Researcher: The target is a thioredoxin family protein from Pseudomonas.

Target sequence: MSLRPVTRLDQLQALLDDCTRQRPAMVMVGSASCPPCCTMHPGVARLGSQHPQVDFHYFNVDLFEDHPQEPALTLLFQSLSLHYLPSHILLPVAGPNLVVCATSITRLIDALTEHHILRRAPFHARRPDHRLLQRHRPRPRRQLQVRRLRRVGDRAQGR

Starting binder: EVYDFEKMSFEERKKVFIKLVKEAKEKGLGKSNLLLPKRFTKDGLSEEQKKELFEIMEEIMKE

Here is the predicted structure of the unmutated complex.
Amino acid sequence: MSLRPVTRLDQLQALLDDCTRQRPAMVMVGSASCPPCCTMHPGVARLGSQHPQVDFHYFNVDLFEDHPQEPALTLLFQSLSLHYLPSHILLPVAGPNLVVCATSITRLIDALTEHHILRRAPFHARRPDHRLLQRHRPRPRRQLQVRRLRRVGDRAQGR
Amino acid sequence: EVYDFEKMSFEERKKVFIKLVKEAKEKGLGKSNLLLPKRFTKDGLSEEQKKELFEIMEEIMKE
């Protein structure tokens, strides 16, 4: 199942409180009245289908409009610093949960990889970008560049 | 930060609202990306107060 719905507050809280998960997970938080959420949803669903080792969930805040638990949900979101939609609650196997407001699938994939929810593509380094060869400047941004430049004296990219 | 909006005056709510709208704009987000709970912007506010918040949001996003 590509995106598993989370429809109750106790379900969401149980996911957040799970200290024993053996599989990384993610909860996309969105709304049907949020056009950026609707735009991003198919791509997130595709990620869920492409990575069956990860549990992808969708939490629709519209279910809590005029709901007795809306105040409790609001307090929970404030405690997570979750103020924008779409937001993604990252649930790694090891380490703290965290929230990312990623507005593109590319940024979401980068965050999921950085926080060990997705594995790095096994052939990342063997796919030199044709665009980079053409512009002659083989400094792909994802060479991590940032990461490469920072620790870099490392060959992170050329790997 | 956690805000108990039911215990906040309109002016206190307005300050938080302005802060969140400005942060959204700095992140390149629009008004449709704001998660504003009904109690924060609608419940407990007069129609004039709701209109004021909407106009402030529109003005900030326009700049």

Modeller: Every structure and outcome here is a computed prediction, not a laboratory measurement.

Researcher: What happens with Ala24Lys, in the binder's first helix?

Modeller: It performs about the same in silico, so the starting design remains the template. Lysine rests against the target's Tyr84 as alanine does, plausibly using the hydrocarbon part of its side chain. The pose shifts, trading some contacts for others with no apparent net gain.

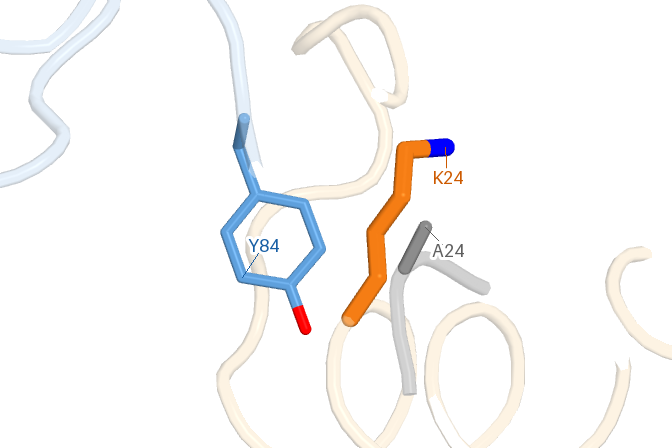
Ala24Lys beside the target's Tyr84, with the old side chain gray, the new one orange and target residues blue. Only one of the repeated predictions is pictured each time, with dashes for its possible hydrogen bonds; the description keeps to bonds found in a majority of the models.

Researcher: What about Glu23His/Leu34Met?

Modeller: The pair is predicted to destabilize the complex. In the template, Glu23 hydrogen-bonds to the target's Tyr84, and loop residue Leu34 lies against the same tyrosine. The variant has no reliable pose. Both changes alter the surroundings of that ring, so either could be responsible.

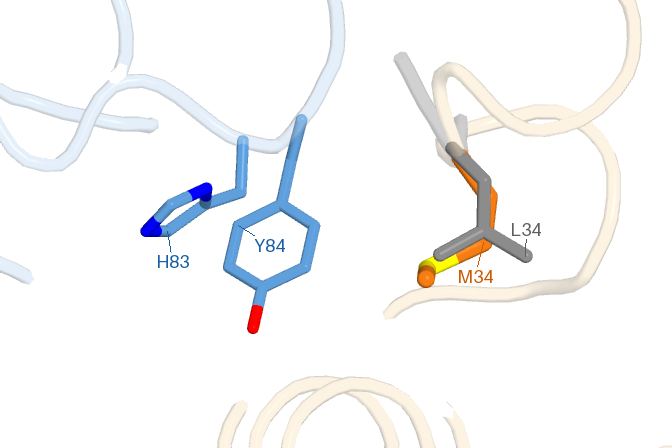
Leu34Met with the target's His83 and Tyr84.

Researcher: And Leu34Asn/Lys38Glu?

Modeller: This is expected to be a much weaker binder, and its placement is uncertain. Asparagine puts a polar group where leucine meets the target's Tyr84. In the second helix, Lys38 forms a salt bridge with the target's Asp66, which glutamate would tend to repel. Both are plausible costs, but this step cannot separate them.

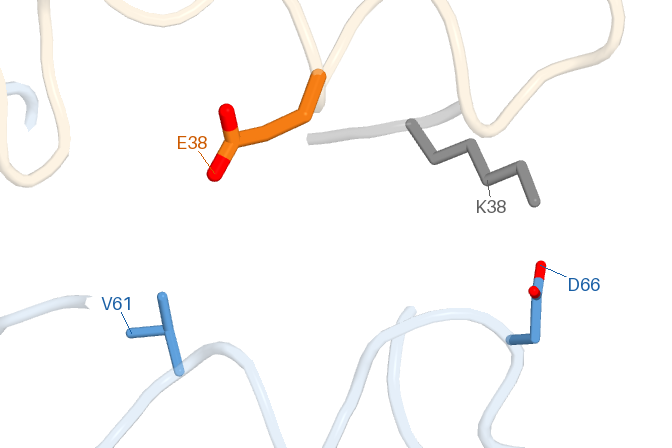
Lys38Glu overlaid on the template's pose, with the target's Val61 and Asp66.

Researcher: How does Asn33Gln/Arg39Lys fare?

Modeller: It strongly outperforms in silico and becomes the template. In the loop, Gln33 keeps asparagine's hydrogen bonds to the backbone of the target's Leu85, and the longer side chain also packs against that leucine and the target's Pro36. In the second helix, Arg39 only grazes the target's Pro71, whereas Lys39 makes a salt bridge with its Glu70.

The pose also shifts. The binder's Leu36 now meets the target's Gln78 and pairs backbones with its His83, while the binder's Leu20 exchanges packing on His83 for a backbone hydrogen bond to Tyr84. The credit belongs to the two changes together.

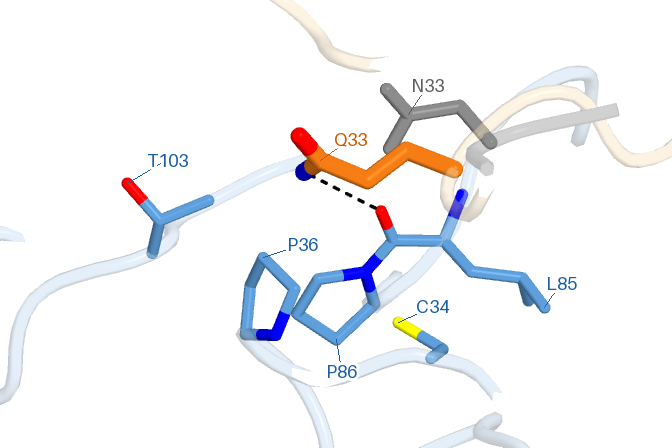
Asn33Gln among the target's Cys34, Pro36, Leu85, Pro86 and Thr103.

Researcher: What does Val2Pro/Pro37Arg do?

Modeller: It is predicted to destabilize the complex severely. The template's Val2, near the N-terminus, sits against the target's Gln78, and Pro37, in the second helix, against its Tyr84. No dependable pose emerges for the variant. Adding one proline and removing another could disturb the backbone at either site.

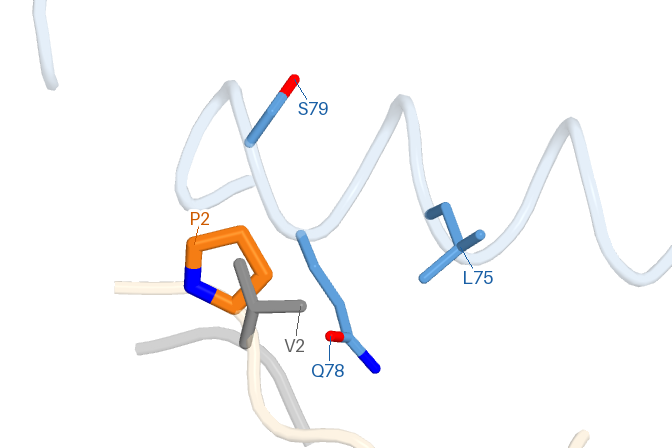
Val2Pro near the target's Leu75, Gln78 and Ser79.

Researcher: What about Gln33Gly/Leu36Ile?

Modeller: That underperforms badly in silico, with no clear binding arrangement. Glycine removes the side chain that lies against the target's Pro36 and Leu85, and it may loosen the loop. Isoleucine branches closer to the backbone than leucine, which could hinder the pairing with the target's His83. Their separate effects are unknown.

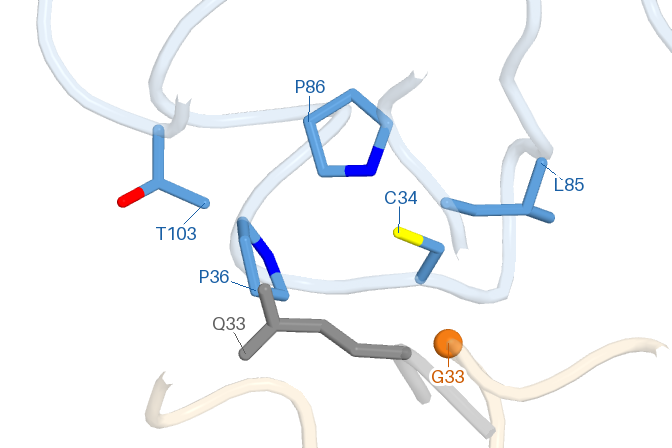
Gln33Gly with the target's Cys34, Pro36 and Leu85.

Researcher: And Glu1Met, at the N-terminus?

Modeller: It is expected to be a stronger binder and is carried forward as the template. Glutamate and methionine both merely brush the target's Gln78. The change removes a negative charge, but the contacts do not explain the gain.

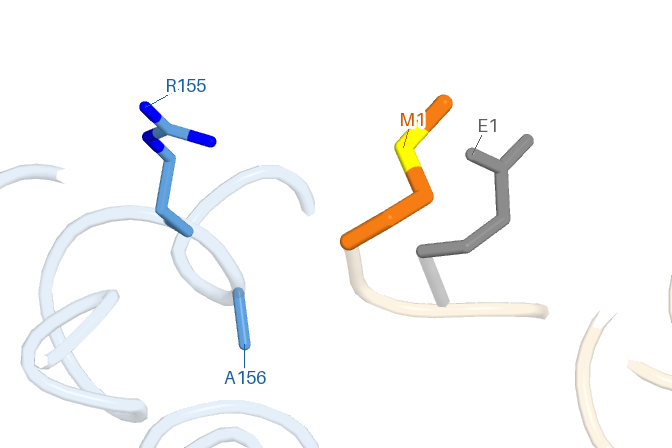
Glu1Met with the target's Arg155 and Ala156.

Researcher: How does Val2His/Lys42Tyr compare?

Modeller: It falls well short, underperforming in silico. His2 touches the target's Ser79 in place of valine's contact with Gln78. In the loop after the second helix, Lys42 has a salt bridge to the target's Glu65, while Tyr42 finds no lasting partner. The binder's Pro37 also loses contact with the target's Tyr84. The missing charge pair may matter, though it is not isolated here.

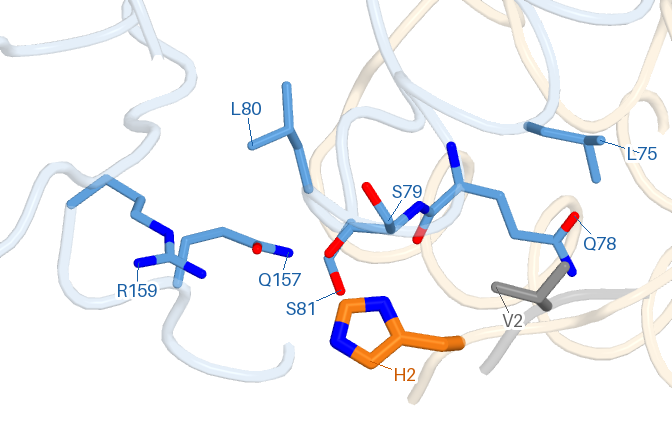
Val2His near the target's Gln78 and Ser79.

Researcher: What comes of Lys27Trp/Ser32Ile?

Modeller: A much weaker binder is expected, and it cannot be placed with confidence. The template's Lys27, in the first helix, leans on the target's Tyr84, and loop residue Ser32 skims the target's stretch from Ser33 to Pro36. Both replacements are bulkier and more hydrophobic, so crowding at either site is possible.

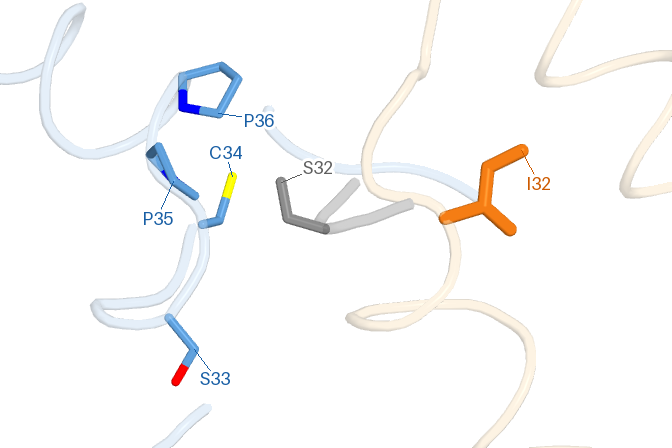
Ser32Ile overlaid on the template's pose, beside the target's Ser33, Cys34, Pro35 and Pro36.

Researcher: And Asp4Ile/Leu36Glu?

Modeller: Together they are predicted to destabilize the complex greatly, leaving the pose unresolved. Asp4, in the N-terminal loop, has no consistent target contact, whereas Leu36 lies against the target's Gln78 and His83 and bonds to the latter's backbone. Putting a charge in that packed position looks the likelier cost, but Asp4Ile may contribute.

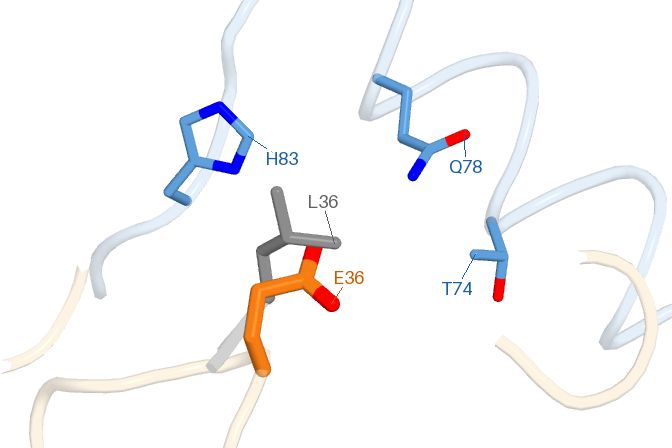
Leu36Glu with the target's Thr74, Gln78 and His83.

Researcher: What about Leu20Val/Gln33Glu?

Modeller: The variant underperforms by a wide margin in silico and has no trustworthy pose. The template's Leu20, in the first helix, hydrogen-bonds through its backbone to the target's Tyr84. Glutamate keeps roughly the shape of Gln33, but it would bring a charge against the target's Pro36 and Leu85 and cannot donate a side-chain hydrogen bond.

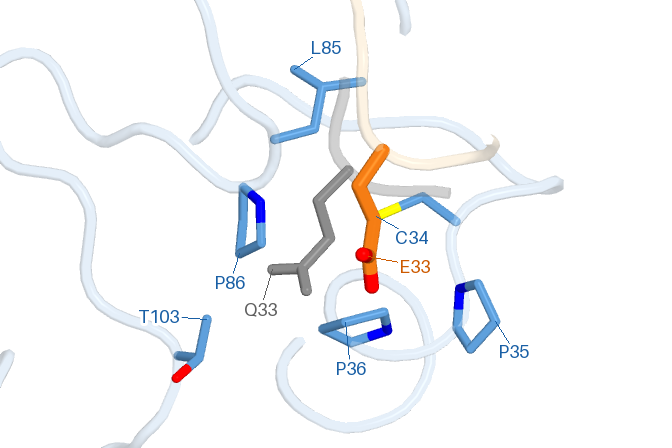
Gln33Glu with the target's Pro35, Pro36, Leu85 and Pro86.

Researcher: And Leu20Val by itself?

Modeller: It too is expected to be a far weaker binder, again without a settled pose. This change suffices for a large loss, so the previous step says little about Gln33Glu. Valine has the same backbone groups to offer the target's Tyr84, but it is shorter and less suited to helices, so it may disturb how they are presented.

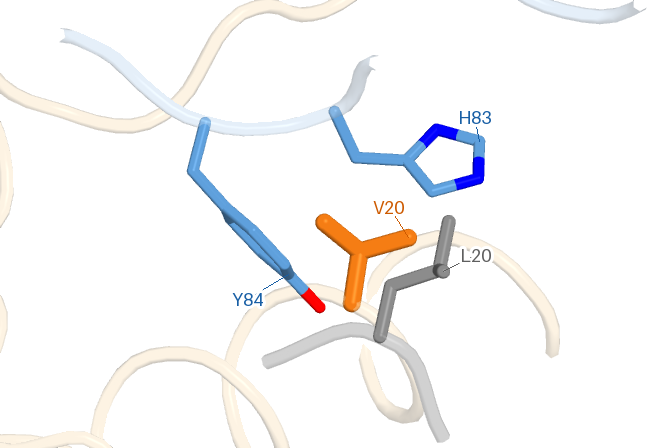
Leu20Val beside the target's His83 and Tyr84.

Researcher: What does Val2Asp do?

Modeller: It is predicted to destabilize the complex sharply, and no convincing pose remains. A charged side chain replaces the small hydrophobic one resting on the target's Gln78. Together with the paired proline and histidine changes, this suggests that valine's particular shape and nonpolar surface suit the site.

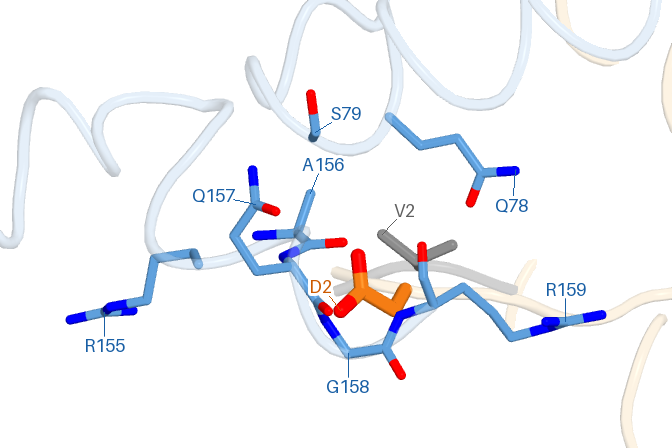
Val2Asp overlaid on the template's pose, with the target's Gln78, Ser79 and residues Arg155 to Arg159.

Researcher: How about Leu35Asn, in the second helix?

Modeller: In silico it underperforms heavily, with no well-defined placement. Leu35 nestles among the target's Phe77, Tyr84 and Leu85 while pairing backbones with its His83. Asparagine is similar in size but polar, so it probably cannot replace leucine in this hydrophobic patch.

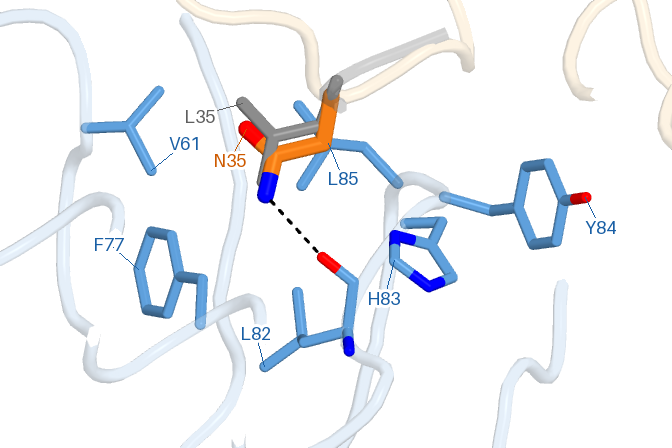
Leu35Asn among the target's Phe77, His83, Tyr84 and Leu85.

Researcher: And Glu23Met?

Modeller: Expect a much weaker binder. Glu23 both hydrogen-bonds to the target's Tyr84 and packs against it, while methionine makes only glancing contact. Glutamate's reach and its ability to accept a hydrogen bond seem important, which also fits the earlier loss with histidine as part of a pair.

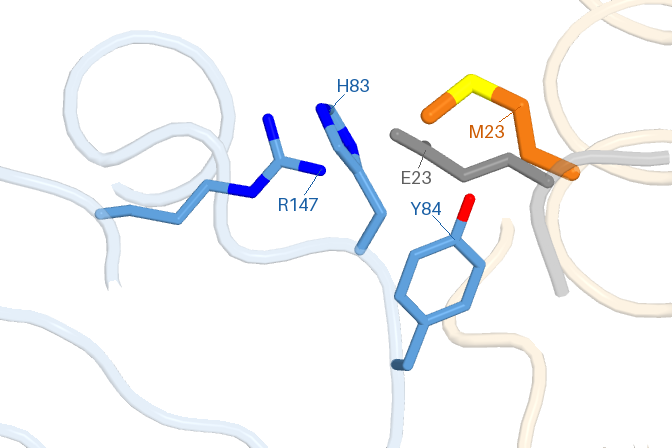
Glu23Met with the target's His83, Tyr84 and Arg147.

Researcher: What happens with Val2Trp/Leu35Val?

Modeller: A large destabilization of the complex is predicted, and the pose is uncertain. Tryptophan may be too big for valine's place against the target's Gln78, and Val35 may be too short to reach across its Phe77, Tyr84 and Leu85. Both positions stay hydrophobic, so that property alone appears insufficient for at least one of them.

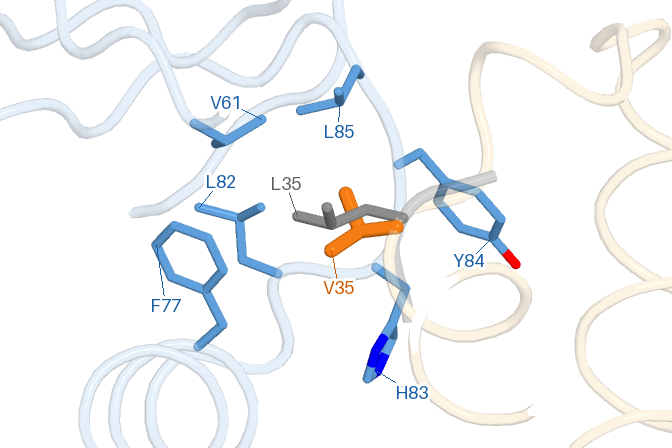
Leu35Val among the target's Phe77, His83, Tyr84 and Leu85.

Researcher: What about Asp4Ala/Ser32Thr?

Modeller: It underperforms substantially in silico. Ala4, like aspartate, has no persistent target contact, while Thr32 presses on the target's Pro35, which serine only skims. Contacts appear elsewhere too, including the binder's Phe5 against the target's Gln78. However, the binder's Tyr3 loses its packing on Gln78, and Leu20 and Leu35 lose their contacts with the target's Tyr84. Those losses may outweigh the gains.

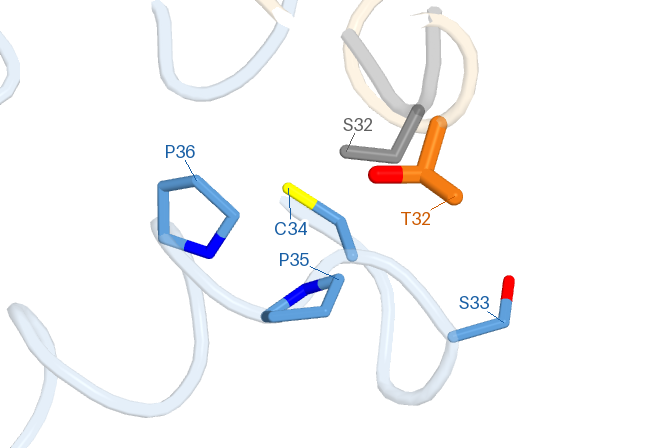
Ser32Thr beside the target's Ser33, Cys34, Pro35 and Pro36.

Researcher: And Ala24Lys/Ser32Met?

Modeller: This pair is expected to bind far more weakly and yields no reliable pose. Ala24Lys, next to the target's Tyr84, is neutral in the starting design, which casts suspicion on methionine crowding the target's Ser33 to Pro36 stretch. That fits the other enlargements of Ser32, although the template now differs and none of them appears alone.

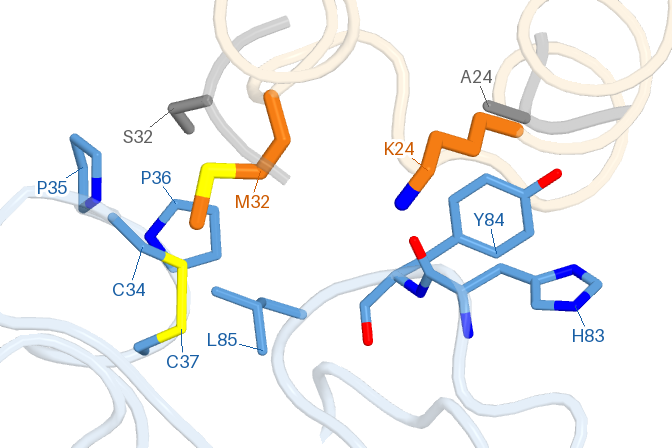
Ala24Lys/Ser32Met overlaid on the template's pose, with the target's Cys34, Pro35, Pro36 and Tyr84.

Researcher: How does Asp4Tyr/Phe5Ile fare?

Modeller: It is predicted to stabilize the complex and becomes the template. Tyr4 settles against the target's Leu75, where aspartate has no steady partner. Ile5 gives up phenylalanine's faint contacts with the target's Thr74 and Gln78. The aromatic ring may reach a hydrophobic surface that isoleucine and alanine at position 4 cannot, but the gain belongs to the pair.

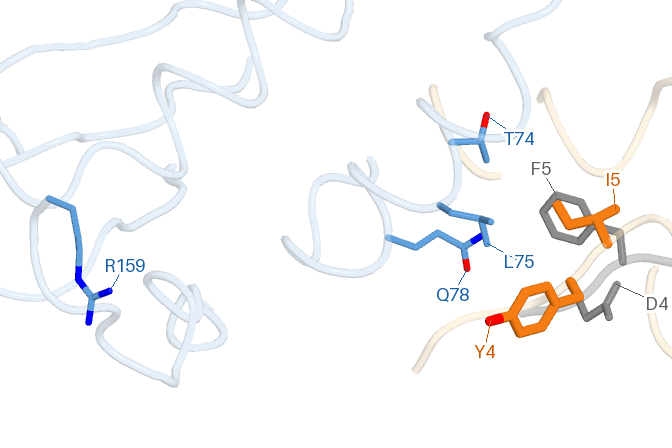
Asp4Tyr/Phe5Ile with the target's Thr74, Leu75 and Gln78.

Researcher: Which design is best overall?

Modeller: The one carrying Glu1Met/Asp4Tyr/Phe5Ile/Asn33Gln/Arg39Lys. It is expected to be a much stronger binder than the starting design, and its interface is predicted with confidence.

Final binder: MVYYIEKMSFEERKKVFIKLVKEAKEKGLGKSQLLLPKKFTKDGLSEEQKKELFEIMEEIMKE

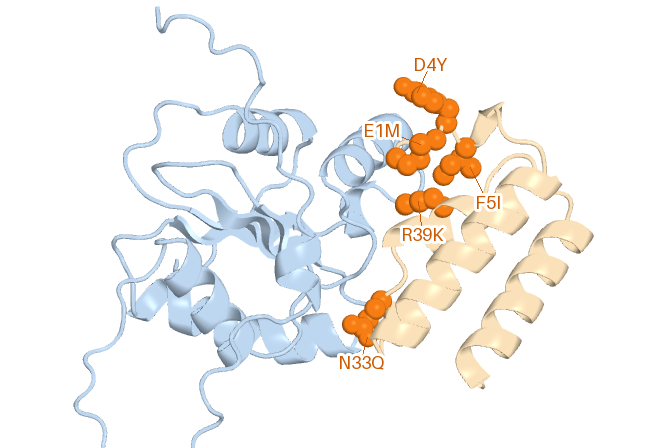
The final complex, with the target pale blue, the binder pale orange and side chains that differ from the start as orange spheres.

Researcher: What does this target want from a binder?

Modeller: The predictions favor enclosing the target's Tyr84. The binder's Glu23 and the backbone of Leu20 hydrogen-bond to it, while Ala24, Lys27, Leu29, Leu34, Leu35 and Pro37 pack around it. Alongside, Gln33, Leu35 and Leu36 pair with the target's backbone at Leu85 and His83. Single changes most clearly support leucine at binder positions 20 and 35, glutamate at 23 and valine at 2, where it joins Tyr3 against the target's Gln78.

With less certainty, because the evidence comes from paired changes, the predictions favor glutamine at binder position 33, a small serine at 32, tyrosine at 4 against the target's Leu75, and lysines at 39 and 42 facing its acidic Glu70 and Glu65. Methionine is preferred to glutamate at position 1, for unclear reasons.

They argue against shortening the key leucines, putting polar or charged groups at binder positions 2 and 35, and removing the hydrogen bond from Glu23. Added bulk at position 32 and a charge at 36 also look risky.